Fitting a nanobody to an Acidithiobacillus transcriptional regulator

A largely helical protein surface that mixes oily and polar side chains sets a binder two jobs: cover the hydrophobic groups snugly, and leave the polar ones with partners or access to water. Here that surface belongs to a transcriptional regulator from Acidithiobacillus, and the binder is a nanobody. Every structure and binding outcome below is a computed prediction, with no assay behind it.

Target sequence: MNLISYLDEFGNSALAQALGVTPSLISQWKTGRRNISPESAIRIERATAGAVTRAELRPDIFGPLGGIRDQGAV

Starting nanobody: QVQLVESGGGLVQAGDSLRLSCAASGLTFSSSIMGWFRQAPGREREFVASIRVSSGKTYGTDSVKGRFAISRDNAKNTMYLQMNSLKPEDTAVYYCAAVDLRDPGGVFQYWGQGTQVTVSS

Structure prediction before any mutation:
């Protein structure tokens, strides 16, 4: 699931409680007003049991092409 | 105590259909979200589909949309996954999972033991 669909179904308060963060931070992530750190992406994945993955949240870091920054052209 | 028991897995050929069942007990089924997850060898567990039991509202991952259908039978406290047009990449252990919306956690906290689905080419 993407984060927005997860939060529409399960609620912002439930995820905030599971992560030990404020519902305001969850709302900022949902609206895109705050970037989701790589560490927070991992914590969200764990808290949602993989329903929302770190690759879904940060495809630039955890997606198929993520982390290619030191590979050089081949 | 909550128990989720999957059934209906097996060995099938590509293009075949299979129906998984998840019998739930020890939770309030009508206030639950039920879901299917799968894990292939060497891969991370992935979300497949979910249903909010009260409304029948469903979500499914893009890779299974149009091929898999999730449903429930409130009288039997049972969720189903109808899997059509099966592909070798659907091969995995399929897990039933649940959230009781009356509980404060709000995450998938109850899990079955899994049922193997194998799709040969």
């Amino acid at each position: 699931m993407n984060l927005i669909s997860y939060l529409d179904e399960f609620g912002n308060s439930a995820l905030a409680q599971a992560l030990g963060v404020t519902p305001s931070l969850i709302s900022q992530w949902k609206t895109g007003r705050r970037n989701i750190s790589p560490e927070s992406a991992i914590r969200i994945e764990r808290a949602t049991a993989g329903a929302v993955t770190r690759a879904e949240l940060r495809p630039d870091i955890f997606g198929p092409l993520g982390g290619i920054r030191d590979q050089g052209a081949v | 105590q909550v128990q989720l028991v999957e059934s209906g897995g097996g060995l099938v050929q590509a293009g075949d259909s299979l129906r998984l069942s998840c019998a739930a007990s020890g939770l309030t089924f009508s206030s639950s979200i039920m879901g299917w997850f799968r894990q292939a060898p060497g891969r991370e567990r992935e979300f497949v589909a979910s249903i909010r039991v009260s409304s029948g509202k469903t979500y499914g991952t893009d890779s299974v949309k149009g091929r898999f259908a999730i449903s429930r039978d409130n009288a039997k406290n049972t969720m189903y996954l109808q899997m059509n047009s099966l592909k070798p990449e659907d091969t995995a252990v399929y897990y039933c999972a649940a959230v009781d919306l009356r509980d404060p956690g709000g995450v998938f906290q109850y899990w079955g033991q899994g049922t193997q689905v194998t799709v040969s080419s």

Nanobody numbering simply counts along the sequence. Swaps are always in the nanobody, and each mutant is compared with the baseline, the best design so far. The starting design has no reliable predicted binding position.

Problem: Is swapping isoleucine 33 to phenylalanine, in CDR1, predicted to tighten binding?

Solution: Yes, it is. A defined complex appears, with Phe33 resting against the target's Met1, Glu9 and Phe10. The broad ring probably covers this partly oily patch better than isoleucine does. This mutant becomes the baseline.

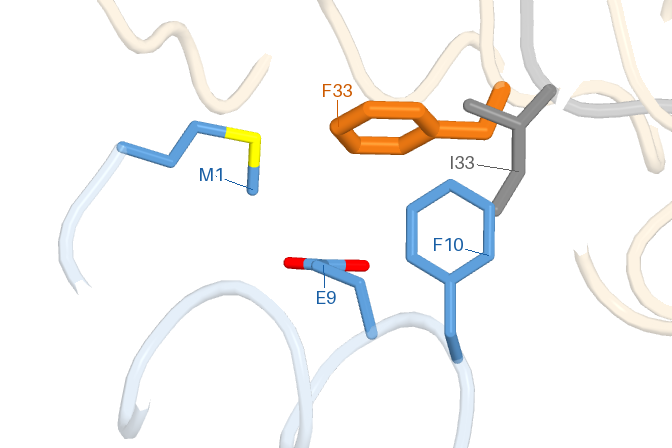
Isoleucine 33 (old side chain, gray) to phenylalanine (new, orange), with target Met1, Glu9 and Phe10 in blue. These views use one predicted model apiece and draw its polar contacts as dashes; the description keeps to bonds found in a majority of the models.

Problem: True or false: phenylalanine 33 to leucine strengthens predicted binding.

Solution: False; it gets much weaker, and the complex no longer settles. Leucine is oily too, but apparently cannot replace the ring against target Met1, Glu9 and Phe10. Phe33 stays.

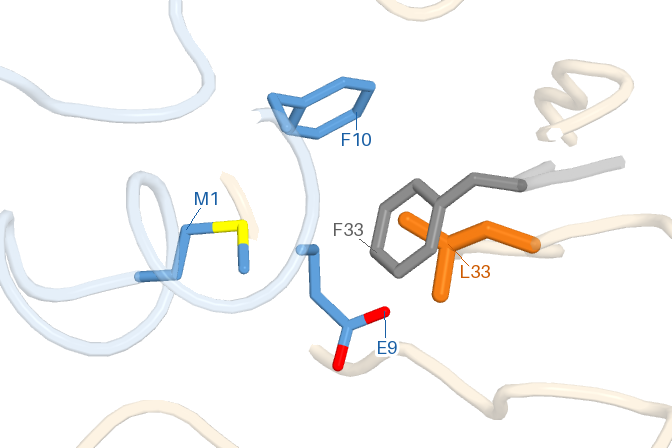
Phenylalanine 33 to leucine, near target Met1, Glu9 and Phe10.

Problem: Does valine 99 to isoleucine, in CDR3, make this a weaker predicted binder?

Solution: Yes, far weaker. Val99 lies against target Phe10, and with isoleucine no dependable complex forms. The extra methylene may not fit in these surroundings, so Val99 remains.

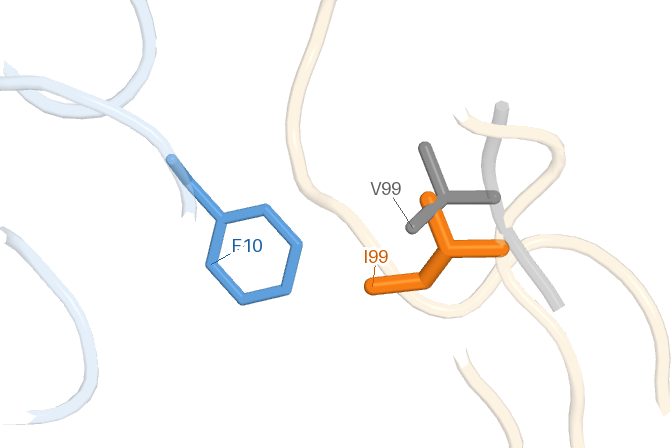
Valine 99 to isoleucine, beside target Phe10.

Problem: Is a mutant combining phenylalanine 33 to leucine, serine 50 to asparagine, glycine 105 to glutamate and valine 107 to threonine expected to bind worse?

Solution: Yes, much worse, with no settled position. In the baseline, CDR2's Ser50 grazes target Met1, while CDR3's Gly105 brushes target Ala14 and Val107 skims target Tyr6, Phe10, Ala18 and Ala47. Adding polarity there may hurt, but Leu33 alone already unsettles the complex, so the other swaps cannot be judged. None is kept.

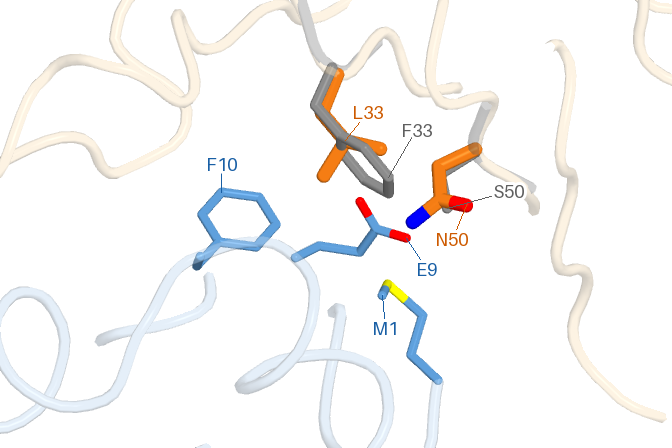
Phenylalanine 33 to leucine and serine 50 to asparagine, overlaid on the baseline's position near target Met1, Glu9 and Phe10.

Problem: Label tyrosine 59 to histidine, in CDR2, as a predicted gain, loss or neutral.

Solution: Loss. Tyr59 leans on target Met1, Ser5 and Glu9 and hydrogen bonds to Glu9. The shorter histidine gives up that bond and the Ser5 contact, and the nanobody's Phe108 leaves target Phe10. A new salt bridge from nanobody Lys57 to Glu9 evidently does not compensate. Tyr59 stays.

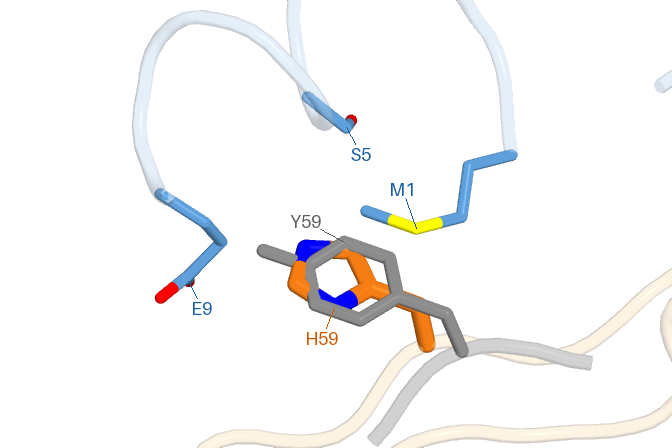
Tyrosine 59 to histidine, with target Met1, Ser5 and Glu9.

Problem: Up, down or flat: predicted binding after phenylalanine 108 to glutamine, in CDR3?

Solution: Sharply down. Phe108 meets target Phe10, and the glutamine mutant finds no reliable position. A polar amide is probably a poor cover for an aromatic ring. The baseline stands.

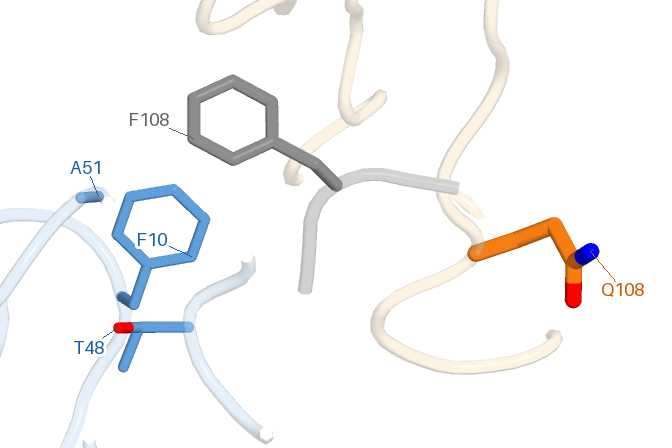
Phenylalanine 108 to glutamine, overlaid on the baseline's position near target Phe10, Thr48 and Ala51.

Problem: Does glycine 106 to alanine, in CDR3, give tighter predicted binding than the baseline?

Solution: Yes, tighter. Both residues only graze target Tyr6, Phe10 and Ala14, so contacts do not explain it. Alanine allows fewer backbone shapes and may steady the loop. Ala106 joins Phe33 in the baseline.

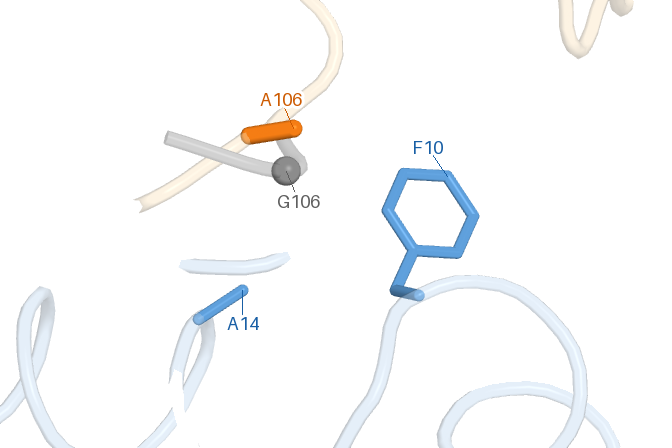
Glycine 106 to alanine, near target Phe10 and Ala14.

Problem: True or false: with Ala106 in place, valine 99 to isoleucine strengthens predicted binding.

Solution: False; it is again far weaker. Valine's contact with target Phe10 gives way to an unsettled complex, so Ala106 alone does not seem to make room for isoleucine. Val99 stays.

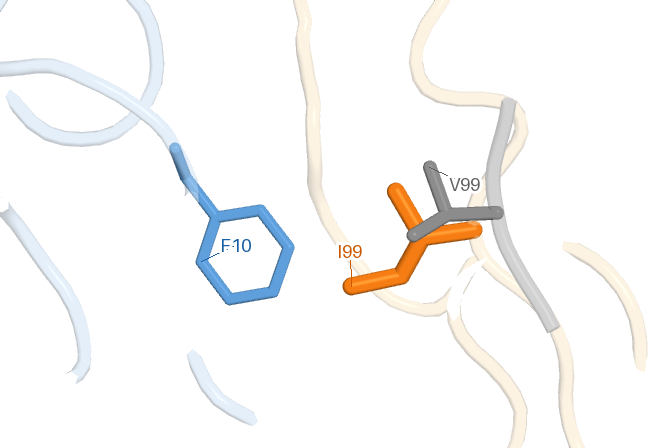
Valine 99 to isoleucine in the Ala106 design, beside target Phe10.

Problem: Does returning phenylalanine 33 to isoleucine now weaken predicted binding?

Solution: Yes, greatly. Ile33 still touches target Phe10 but misses Met1 and Glu9. The nanobody's Tyr59 loses its hydrogen bond to Glu9, and its Leu101 leaves Phe10. A new bond from nanobody Arg52 to the Glu9 backbone, and Val107 settling on target Ala47, apparently fall short. Phe33 stays.

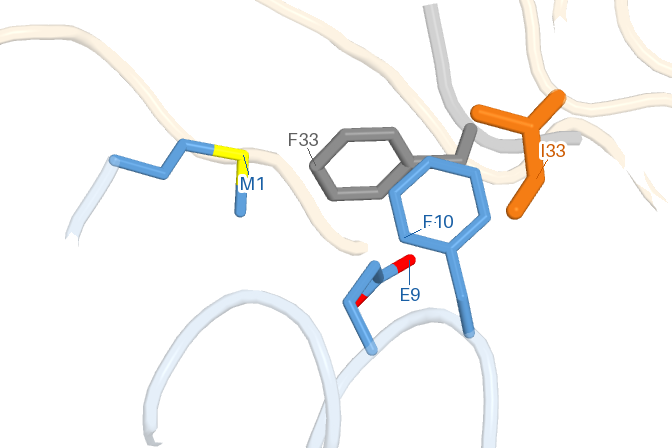
Phenylalanine 33 to isoleucine, with target Met1, Glu9 and Phe10.

Problem: Is a mutant with phenylalanine 33 to isoleucine, valine 99 to isoleucine, proline 104 to alanine and glycine 105 to proline expected to bind worse?

Solution: No, better. Ile33 and Ile99 both touch target Phe10, and Ala104 grazes target Gln17 as proline did. Pro105 sits firmly on target Gln17 and Ala18, where glycine only brushed the helix. The nanobody framework joins in: Phe47 reaches Phe10, Phe37 meets target Ala49, and Arg45 hydrogen bonds to the Ala49 backbone. Meanwhile, target Glu9 loses its packing and salt bridge with Arg52 and its hydrogen bond with Tyr59.

Two swaps that hurt separately thus belong to a better combination, perhaps because the altered CDR3 seats the nanobody differently. This mutant cannot apportion the credit, and all four swaps enter the baseline.

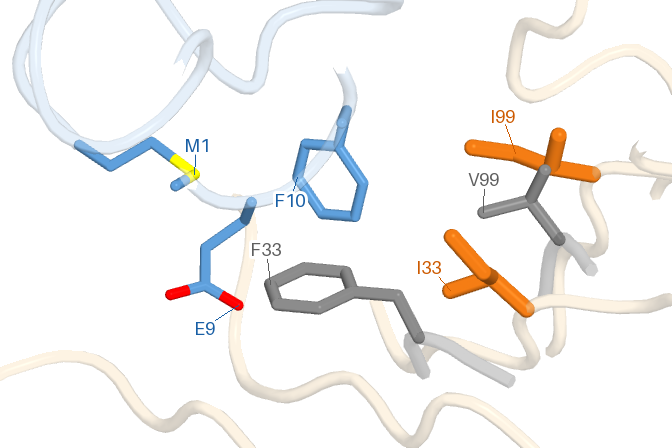
Phenylalanine 33 to isoleucine and valine 99 to isoleucine, with target Met1, Glu9 and Phe10.

Problem: Predicted gain, loss or neutral: serine 50 to phenylalanine, arginine 52 to tyrosine, alanine 104 to tyrosine and proline 105 to tyrosine, together?

Solution: A large loss, with no dependable complex. In the baseline, Ser50 sits against target Phe10, Arg52 bonds to the target's Glu9 backbone, and Ala104 and Pro105 lie by target Gln17. So many bulky rings may crowd the interface, though no single one can be blamed. All are dropped.

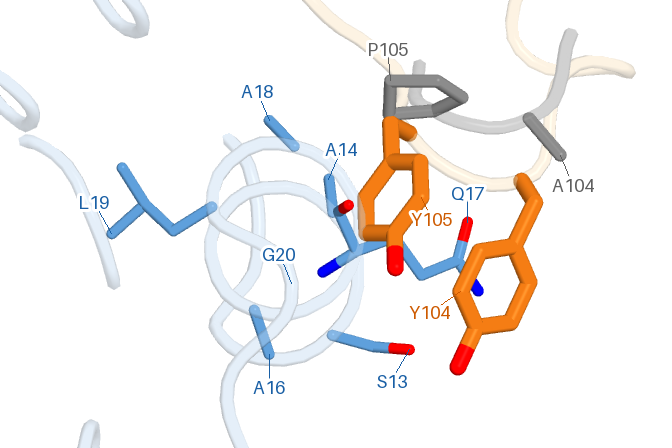
Proline 105 to tyrosine and alanine 104 to tyrosine, overlaid on the baseline's position near target Ala14, Gln17 and Ala18.

Problem: Up, down or flat: predicted binding after phenylalanine 108 to leucine?

Solution: Far down. The nanobody docks differently, with Leu108 away from target Phe10, lying on target Arg46 and Ala47 and making a backbone-to-backbone hydrogen bond with Ala47. Oiliness alone seems insufficient here; the ring's shape probably matters. Phe108 stays.

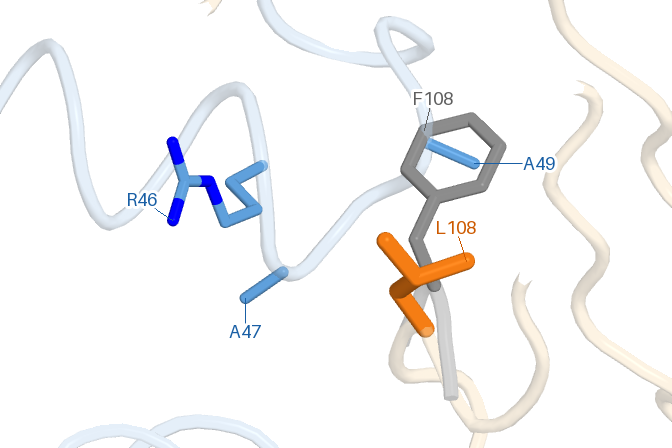
Phenylalanine 108 to leucine, with the baseline overlaid on the new position near target Arg46, Ala47 and Ala49.

Problem: Does proline 105 to glycine tighten predicted binding?

Solution: No, it loosens it greatly, leaving no settled complex. Glycine has no side chain to rest on target Gln17 and Ala18, and it frees a backbone that proline restrains. Either effect could explain why this baseline depends on Pro105, which stays.

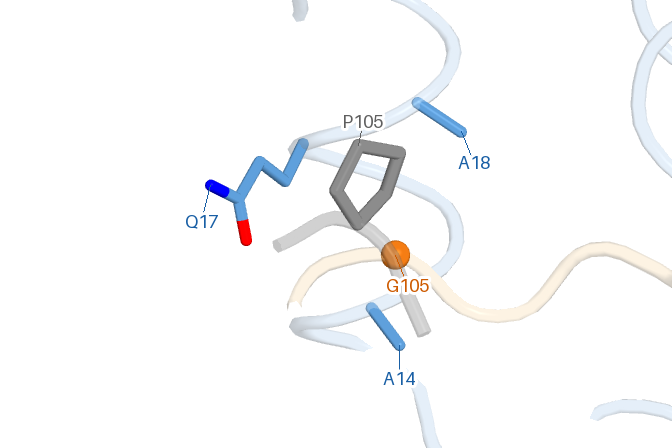
Proline 105 to glycine, with target Ala14, Gln17 and Ala18.

Problem: True or false: isoleucine 99 to valine strengthens predicted binding.

Solution: False; it gets weaker. Valine still touches target Phe10, and nanobody Arg52 regains its salt bridge to target Glu9. But the framework loosens: Phe37 leaves target Ala51, Phe47 leaves Phe10, and Arg45 loses its bond to target Ala49. In these new surroundings the larger side chain seems to support the framework's fit, so Ile99 stays.

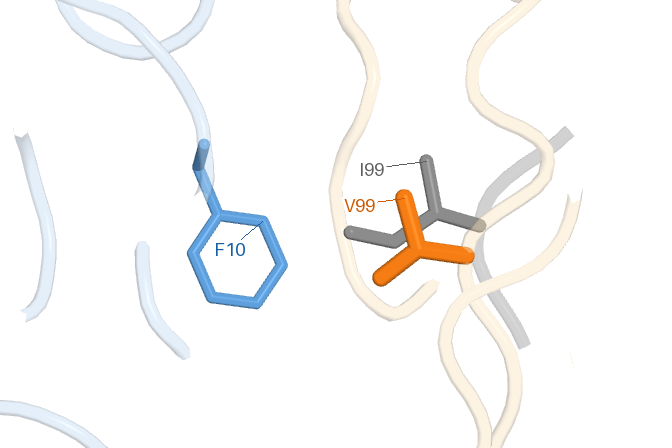
Isoleucine 99 to valine, beside target Phe10.

Problem: Does phenylalanine 108 to aspartate make this a weaker predicted binder?

Solution: Yes, much weaker, and no reliable position emerges. The ring against target Phe10 becomes a short, charged group that is probably costly to bury there. The baseline is unchanged.

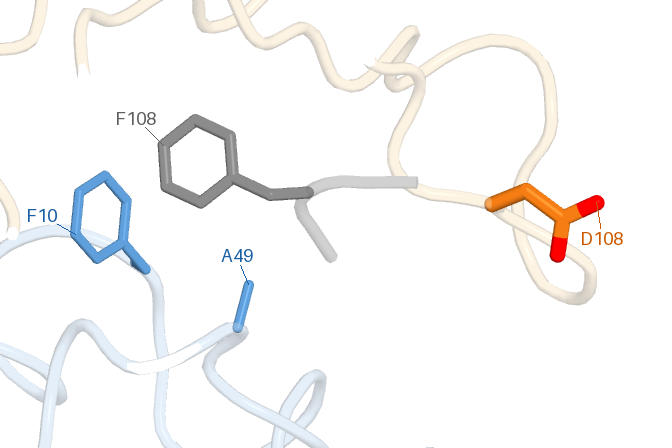
Phenylalanine 108 to aspartate, overlaid on the baseline's position near target Phe10 and Ala49.

Problem: Is the mutant with lysine 57 to histidine, in CDR2, expected to bind worse?

Solution: No, about equally. A salt bridge to target Glu9 becomes a hydrogen bond to the same residue, suggesting that either polar partner will do. With nothing gained, Lys57 stays.

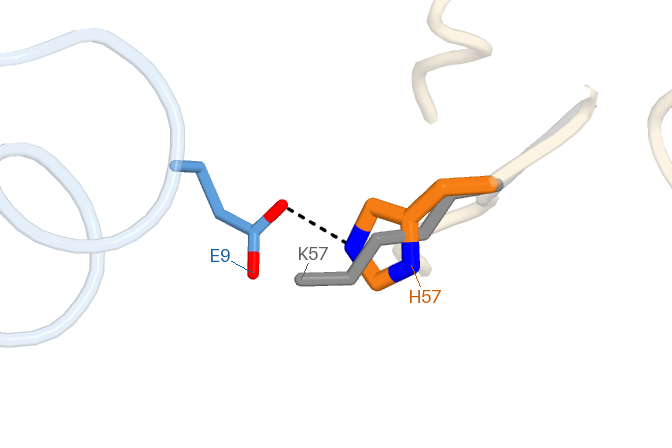
Lysine 57 to histidine, with target Glu9.

The best design overall carries Ile99, Ala104, Pro105 and Ala106, with position 33 back at its original isoleucine. It is predicted to bind far better than the start, through a confidently modelled interface.

Final nanobody: QVQLVESGGGLVQAGDSLRLSCAASGLTFSSSIMGWFRQAPGREREFVASIRVSSGKTYGTDSVKGRFAISRDNAKNTMYLQMNSLKPEDTAVYYCAAIDLRDAPAVFQYWGQGTQVTVSS

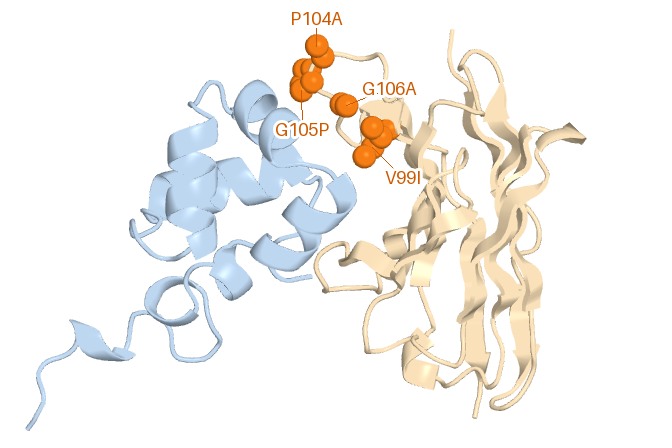
The final complex, with the target pale blue, the nanobody pale orange and side chains that differ from the start as orange spheres.

Above all, the predictions favor a close, mostly hydrophobic enclosure of target Phe10, built from the nanobody's Ile33, Phe47, Ser50, Ile99 and Phe108. Position 108 prefers its aromatic ring to glutamine, leucine or aspartate. Positions 33 and 99 depend on context: phenylalanine and valine do best with the earlier CDR3, while a pair of isoleucines works alongside Ala104 and Pro105. That loop favors proline at 105, against target Gln17 and Ala18, and alanine over glycine at 106.

Around this core, the models place nanobody Phe37, Arg45 and Trp111 on target Ala49, and Tyr59 across target Met1, Ser5 and Glu9. Glu9 takes polar partners, with Arg52 at its backbone and either lysine or histidine at 57. Nanobody Glu44 sits near the like-charged target Glu45, a possible repulsion left untested. The predictions argue against shortening Tyr59 to histidine, adding several bulky rings at once, returning to glycine at 105, or trading hydrophobic fit for an extra salt bridge.